# A nanobody against a helical face of a TfoX/Sxy protein

How do you grip a surface where acids and amides alternate with greasy side chains? Polar groups that give up their water need new partners, while the hydrocarbon between them needs close cover. That is the problem posed by this largely helical site on a TfoX/Sxy family DNA transformation protein from Actinospicaceae.

Here is the target: MGTVIHGLSIDRAVNIGPVLSARLRSVGIESLEQLKRQGALEVWQLIAEQTPPEECVHTLLALEGAIRATRWTAIDQAERDRLVAAAGLDG

And here is our starting nanobody: QVQLVESGGGLVQTGGSLRLSCAASGRTDSINAYGWFRQAPGKEREFVSSIHWSVGPTFYANSVKGRFTISRDNAKNTVYLQMNSLKAEDTAVYYCAARPRGRGYLRYPESYAYWGQGTQVTVSS

The two are predicted to dock like this:
Amino acid sequence: MGTVIHGLSIDRAVNIGPVLSARLRSVGIESLEQLKRQGALEVWQLIAEQTPPEECVHTLLALEGAIRATRWTAIDQAERDRLVAAAGLDG
Amino acid sequence: QVQLVESGGGLVQTGGSLRLSCAASGRTDSINAYGWFRQAPGKEREFVSSIHWSVGPTFYANSVKGRFTISRDNAKNTVYLQMNSLKAEDTAVYYCAARPRGRGYLRYPESYAYWGQGTQVTVSS
């Protein structure tokens, strides 16, 4: 078994381009399984905290969509509103 | 629930070093990050450093970068703060804090639910 990364590499996940992948790796997220285990909000907070002036709701939705294996635009409005509120972006 | 006990504070001359320890006990399975904060007399509590227990990234206040290092010992459930090149402005009570899952940014004290009693660090010339 060893120390290999389990699950899909994060750079191959839905919604995750090269820039976001690099940010995720910088906080220790290298696979979709790691992202799923931590959750979109937790991981978004880690990467936003590392570079706080660059916060973006679309990044949060991209992470949630990656967890669900769907495009972030398919996340329904009620769930988007909950994520935005939890991230402190509403207001 | 979660108890945090700091140790390692004391009196040290400028340029010196101290290592603070924070032993965590109790129901720590819900804790995903630990932080160090400090408070000097007449000032607000300020962020010093934090570590995300699950994935490992560390964060530092600009005033301590390059001088302080946060680390962990999973077997002892203990967080350390190595403080080098100490300056008079580092004089404060240092608090260890524990952050449950589902809280806010690691630099904000409001994100932490459990706090130690603090340990005094005094830096003299």
């Amino acid at each position: 078994m060893g120390t290999v990364i389990h699950g899909l590499s994060i750079d191959r996940a839905v919604n995750i381009g090269p820039v976001l992948s690099a940010r995720l790796r910088s906080v220790g997220i290298e696979s979709l399984e790691q992202l799923k285990r931590q959750g979109a909000l937790e991981v978004w907070q880690l990467i936003a905290e590392q570079t706080p002036p660059e916060e973006c709701v679309h990044t949060l939705l991209a992470l949630e969509g990656a967890i669900r294996a769907t495009r972030w635009t398919a996340i329904d409005q009620a769930e988007r509103d909950r994520l935005v509120a939890a991230a402190g972006l509403d207001g | 629930q979660v108890q945090l006990v700091e140790s390692g504070g004391g009196l040290v001359q400028t340029g010196g070093s101290l290592r603070l320890s924070c032993a965590a006990s109790g129901r720590t399975d819900s804790i995903n990050a630990y932080g160090w904060f400090r408070q000097a007399p007449g000032k607000e509590r300020e962020f010093v450093s934090s570590i995300h227990w699950s994935v490992g990234p560390t964060f530092y206040a600009n005033s301590v970068k390059g001088r302080f290092t946060i680390s962990r010992d999973n077997a002892k459930n203990t967080v350390y703060l190595q403080m080098n090149s100490l300056k008079a402005e580092d004089t404060a009570v240092y608090y260890c804090a524990a952050r449950p899952r589902g809280r806010g940014y690691l630099r904000y004290p409001e994100s932490y639910a459990y706090w130690g009693q603090g340990t005094q660090v005094t830096v003299s010339s």

The structures are computed, and every change in binding reflects how a prediction model rates the interface, with nothing measured. Numbering runs sequentially along each chain, without an antibody scheme.

Replacements are always in the binder, and each variant is made from, and compared with, the best design so far. The residues they touch belong to the target unless I say otherwise.

## The loops around Glu42, Leu46 and Glu49

We begin with Leu106→Lys in CDR3. The leucine rests against Leu46, and its backbone hydrogen-bonds to Glu49. The short version: likely worse binding. No reliable pose emerges, so there are no new contacts to read. Presumably a charged tip makes poor cover for the target's leucine, even with an acid nearby.

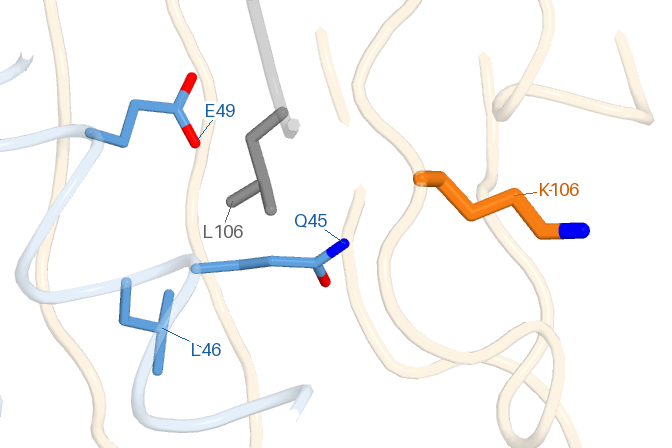
Leu106→Lys overlaid on the earlier pose near Gln45, Leu46 and Glu49, with the old side chain gray, the new one orange and target residues blue. Throughout, dashed lines are the polar contacts of just the one model drawn; the text follows the consensus of the predictions, so the two can differ.

Next comes Asn32→Ser/Val55→Ala/Phe59→Asp/Tyr105→Phe. In CDR1, Asn32 hydrogen-bonds to Glu42. In CDR2, Val55 touches Gln38, and Phe59 covers Leu46, Glu49 and Gln50. Tyr105 lies along Gln45 and Glu49 and hydrogen-bonds to Glu55. Next to the best design so far, this variant is predicted to bind far worse. Its placement is uncertain. Putting an acid where a ring meets Leu46 and Glu49 looks costly, but we cannot divide the blame.

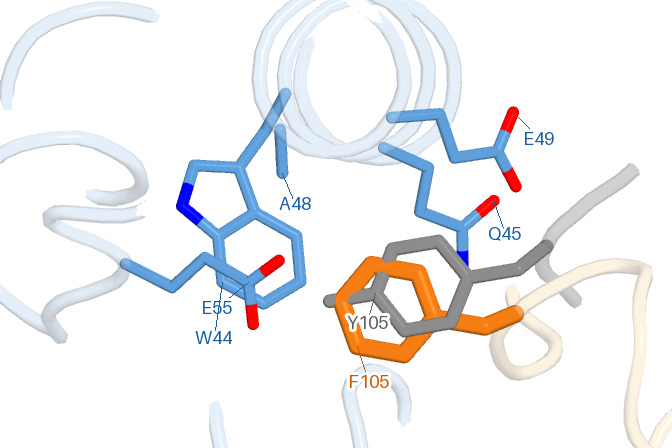
Tyr105→Phe with the target's Gln45, Ala48, Glu49 and Glu55.

Now take His52→Glu in CDR2, where the histidine hydrogen-bonds to Glu42 and touches Leu46. Incorporating it is expected to reduce affinity sharply. The model finds no convincing arrangement, plausibly because a hydrogen-bond partner for Glu42 has become a repelling carboxylate.

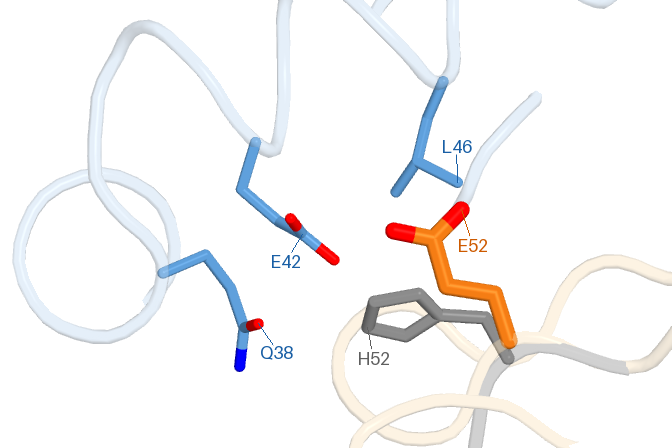
His52→Glu on the earlier pose, beside Gln38, Glu42 and Leu46.

What about Gly104→Glu? This CDR3 glycine only grazes Gln45. In short, binding is likely much worse. With no trustworthy structure, I can only suggest that the loop needs glycine's flexibility or small size, or that another acid is unwelcome here.

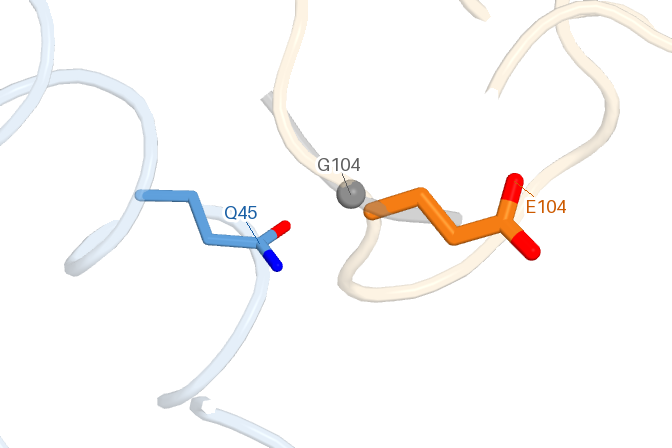
Gly104→Glu on the earlier pose, beside Gln45.

Phe59→Lys changes just the ring over Leu46, Glu49 and Gln50. This variant is modelled to bind worse than the best design so far, and its pose is unresolved. Lysine could in principle pair with Glu49, but the broad nonpolar face of phenylalanine seems more valuable.

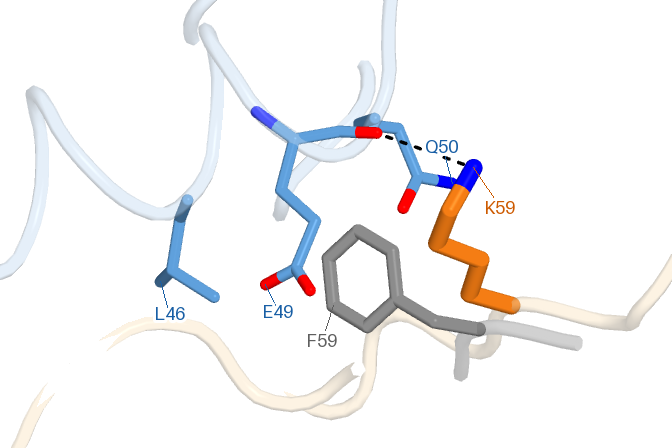
Phe59→Lys with Leu46, Glu49 and Gln50.

Asn32→Lys replaces the amide that hydrogen-bonds to Glu42. Incorporating it is predicted to lower affinity. We get no dependable geometry. Lysine may simply be too long for the space, despite its complementary charge.

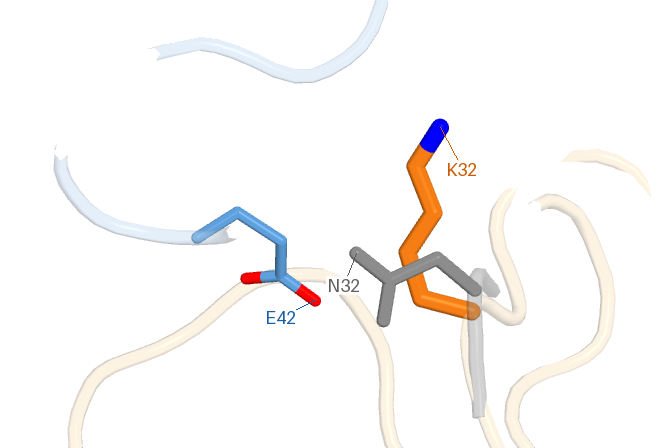
Asn32→Lys with Glu42.

## The stretch from Val27 to Gln50

Consider Pro57→Val/Gly102→Asp. The CDR2 proline sits against Val27 and Leu46, while the CDR3 glycine just brushes Glu42. The short version: likely better binding. Val57 keeps only the Val27 contact. Asp102 lies against Leu41 and forms backbone-mediated hydrogen bonds with Glu42, although the two acids are close.

Elsewhere, the binder's Ser54 gains a hydrogen bond to Gln38, and its Arg101 gains one to that residue's backbone. Phe59 lets go of Leu46, and Tyr105 loses Gln45 and Glu55. The loops seem to settle in a way that outweighs those losses, though neither replacement can claim the credit alone. We carry both forward.

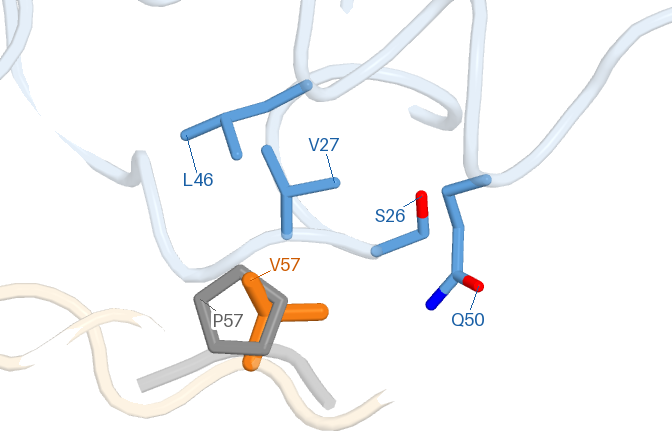
Pro57→Val with Ser26, Val27, Leu46 and Gln50.

Now we have Phe59→Arg/Leu106→Phe. Phe59 currently touches Glu49 and Gln50; Leu106 covers Leu46 and bonds to Glu49 through its backbone. Against the best design so far, predicted binding is far worse. No clear pose results. Losing the ring at 59 would fit the lysine result there, and a ring at 106 may add crowding.

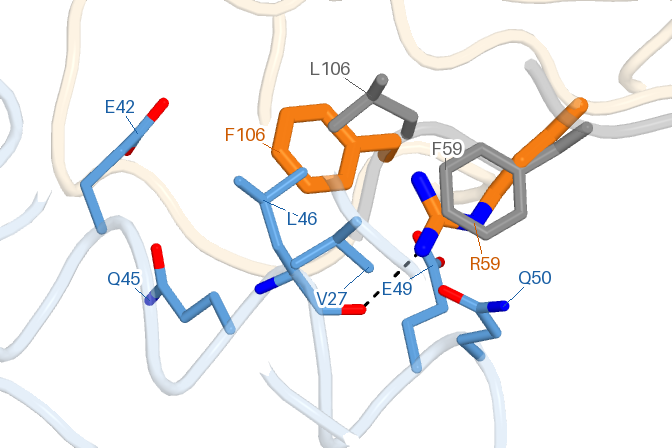
Phe59→Arg/Leu106→Phe with Val27, Leu46, Glu49 and Gln50.

Val55→Ile enlarges a side chain resting on Gln38. Incorporating it is expected to leave affinity about the same. Isoleucine keeps that contact and reaches Gly28 and Ile29, but the extra touches apparently add little. We keep valine.

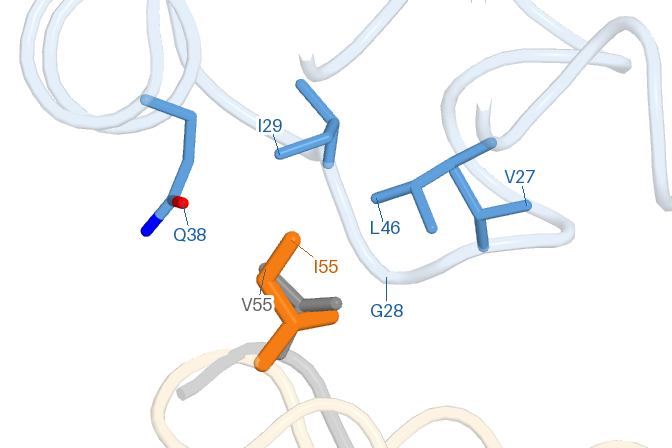
Val55→Ile with Gly28, Ile29 and Gln38.

Asn32→Ser now appears by itself, at the hydrogen bond to Glu42. In brief, binding is likely better. Serine preserves that bond, and the binder's Tyr105 regains its bond to Glu55. A compact donor may fit more comfortably here, which would also make sense of lysine's result. Ser32 joins the best design so far. Notice that it was also part of an earlier losing combination: a group's result is no verdict on each member.

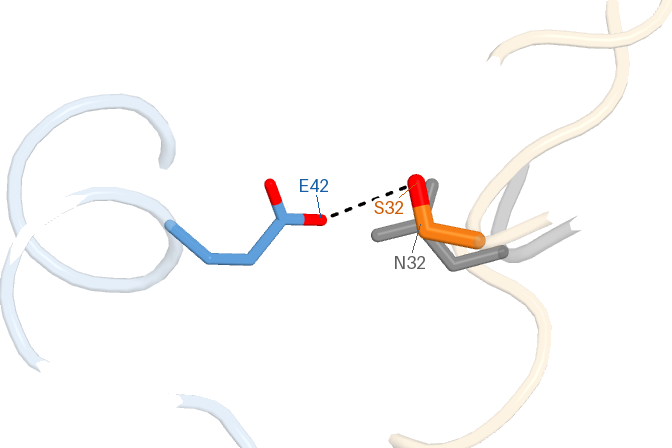
Asn32→Ser with Glu42.

## CDR3 and its neighbors along the helix

Next is His52→Arg/Val57→Met/Asp102→Gln/Tyr105→Gln. His52 contacts Glu42 and Leu46, Val57 touches Val27, and Asp102 meets Leu41 and Glu42. Tyr105 rests on Ala48 and Glu49 and bonds to Glu55. Beside the best design so far, this variant is computed to bind far worse. It cannot be placed with confidence. Longer side chains at 52, 57 and 102 might crowd the interface, but none is tested separately.

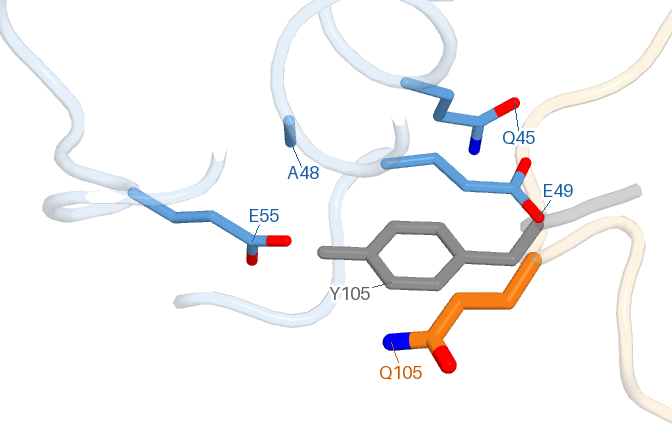
Tyr105→Gln on the earlier pose, near Gln45, Ala48, Glu49 and Glu55.

In Arg99→Thr/Gly104→Ser, the arginine forms a salt bridge with Glu42 and a hydrogen bond to Gln45, which the glycine's backbone now bonds to as well. Incorporating the pair is predicted to cut affinity steeply. The pose is in doubt. Threonine has neither arginine's reach nor its charge, and position 104 may resist any side chain; either could explain the drop.

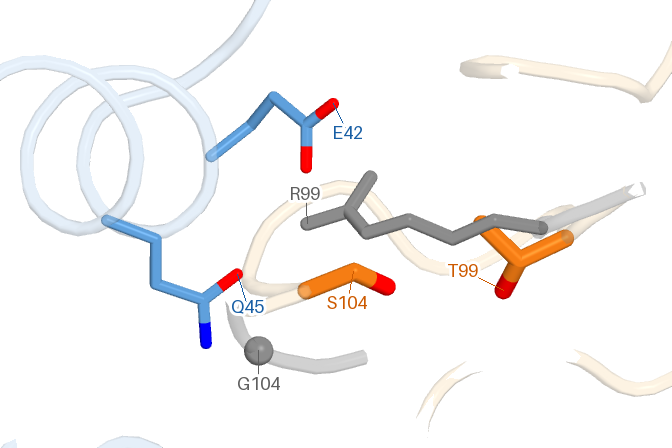
Arg99→Thr/Gly104→Ser on the earlier pose, beside Glu42 and Gln45.

Then comes Val57→Leu/Phe59→Lys/Tyr105→Asn/Leu106→Lys. Between them, the old residues cover Val27, Leu46, Ala48, Glu49 and Gln50, with hydrogen bonds to Glu49 and Glu55. The short version: likely much worse binding. No credible complex emerges. Each lysine has already fared poorly alone, so lost nonpolar cover is a reasonable reading.

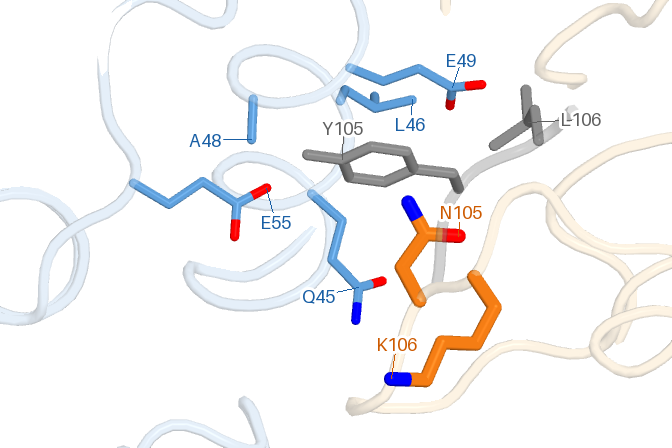
Tyr105→Asn and Leu106→Lys on the earlier pose, near Leu46, Ala48, Glu49 and Glu55.

We return to Val55→Ile, with Ser32 now in place and the valine still against Gln38. This variant and the best design so far are predicted to bind about equally well. Isoleucine again adds Gly28 and Ile29, suggesting spare room but little reward for filling it. Valine stays.

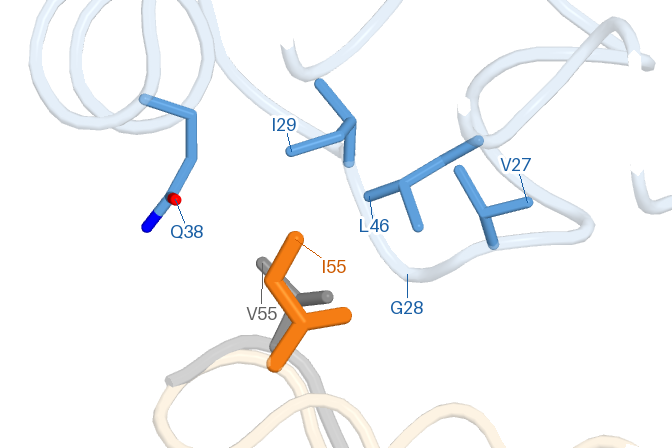
Val55→Ile with Val27, Gly28, Ile29 and Gln38.

Asp102→Glu/Tyr105→Asp changes the acid beside Leu41 and Glu42, along with the ring that meets Ala48, Glu49 and Glu55. Incorporating both is expected to weaken affinity greatly. There is no secure pose to inspect. Aspartate at 105 would face two glutamates, and a longer acid at 102 might aggravate repulsion from Glu42.

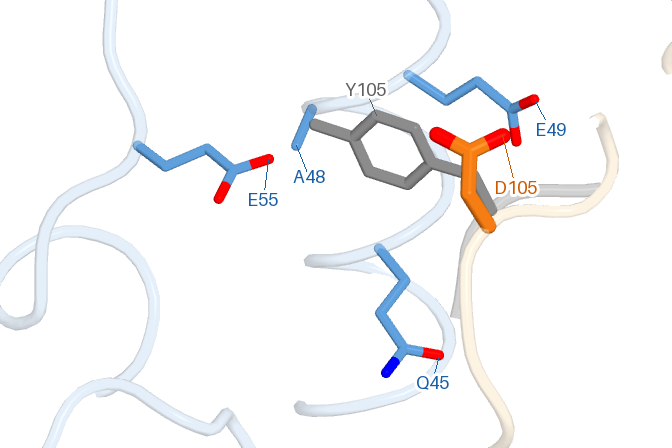
Tyr105→Asp on the earlier pose, near Ala48, Glu49 and Glu55.

Take Ser54→His/Arg101→Ser/Asp102→Asn/Arg107→Lys. Ser54 and Arg101 hydrogen-bond to Gln38, Arg101 and Asp102 contact Glu42, and Arg107 holds Glu49 by a salt bridge and a backbone bond. Put briefly, binding is likely far worse. The model settles on no firm placement. Disturbing both bonds to Gln38 may matter, though the replacements are confounded.

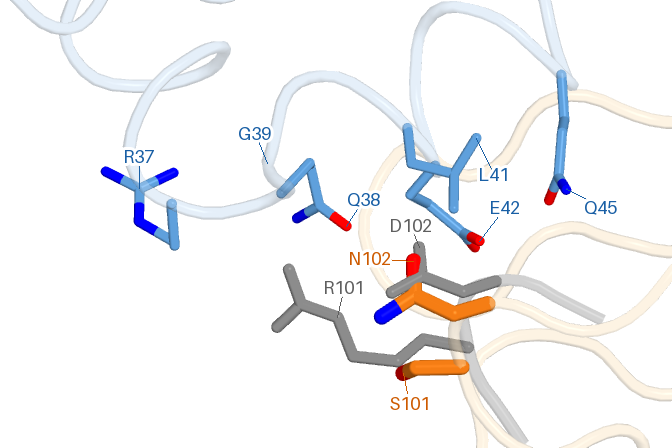
Arg101→Ser and Asp102→Asn on the earlier pose, near Gln38, Leu41 and Glu42.

Now consider Val55→Ile/Arg103→Ser/Tyr105→Leu/Arg107→His. Val55 rests on Gln38, and Arg103 only skims Gln45. Tyr105 meets Ala48, Glu49 and Glu55, while Arg107 has its salt bridge to Glu49. Next to the best design so far, this variant is predicted to bind better.

Ile55 touches Gly28 and Gln38, and Ser103 remains marginal. Leu105 lies against Gln45 and Ala48, giving up the Glu55 bond. His107 trades the salt bridge for a hydrogen bond to Glu49 and keeps the backbone bond. The binder's Phe59 recovers Leu46, and its Leu106 now leans on Glu49 too. Closer packing may outweigh the lost polar contacts. Since isoleucine alone changed little, the CDR3 replacements probably contribute, but we cannot say which. All four are kept.

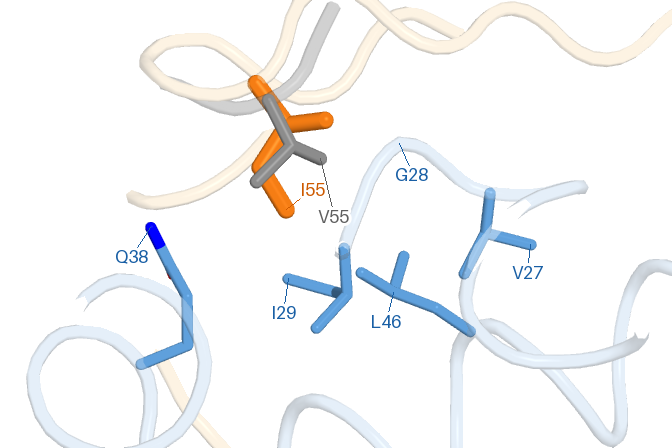
Val55→Ile with Gly28, Gln38 and neighboring Val27, Ile29 and Leu46.

## The whole interface

That last variant is the best overall: QVQLVESGGGLVQTGGSLRLSCAASGRTDSISAYGWFRQAPGKEREFVSSIHWSIGVTFYANSVKGRFTISRDNAKNTVYLQMNSLKAEDTAVYYCAARPRDSGLLHYPESYAYWGQGTQVTVSS

It carries Asn32→Ser/Val55→Ile/Pro57→Val/Gly102→Asp/Arg103→Ser/Tyr105→Leu/Arg107→His. Its predicted binding is far better than that of the starting design, although the modelled interface earns only moderate confidence.

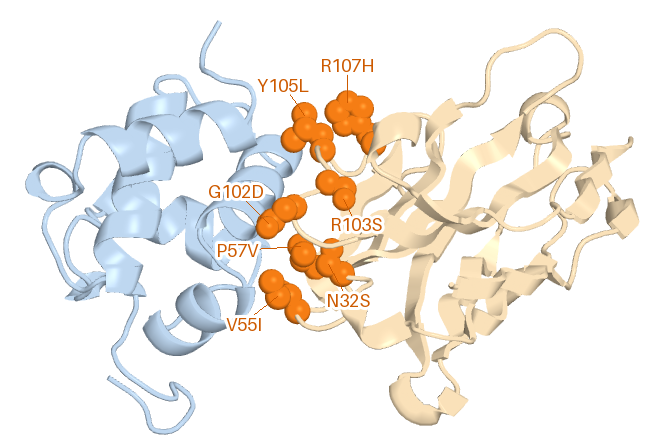
The final complex, with the target pale blue, the binder pale orange and side chains that differ from the start as orange spheres.

So what does this target want? Around its Glu42, the predictions favor well-fitted hydrogen-bond donors: a small serine at binder position 32, histidine at 52, and the salt-bridging Arg99, which also reaches Gln45. Around its Leu46 and Glu49, they favor nonpolar cover from Phe59 and Leu106.

The best model also has Ser54 and Arg101 holding Gln38, Val57 on Val27, Asp102 against Leu41, and the backbones of Gly104, Leu106 and His107 bonded to Gln45 or Glu49. Leucine at 105 and histidine at 107 work in combination, so neither the Glu55 bond nor the Glu49 salt bridge appears essential. Position 55 accepts valine or isoleucine.

The predictions argue against acids at 52 and 104, and against lysine at 32, 59 and 106. An acidic target is no reason to add positive charge everywhere, and the retained Asp102 shows that an acid can be accommodated. What the predictions favor is a side chain whose size and chemistry suit its own small patch of the target.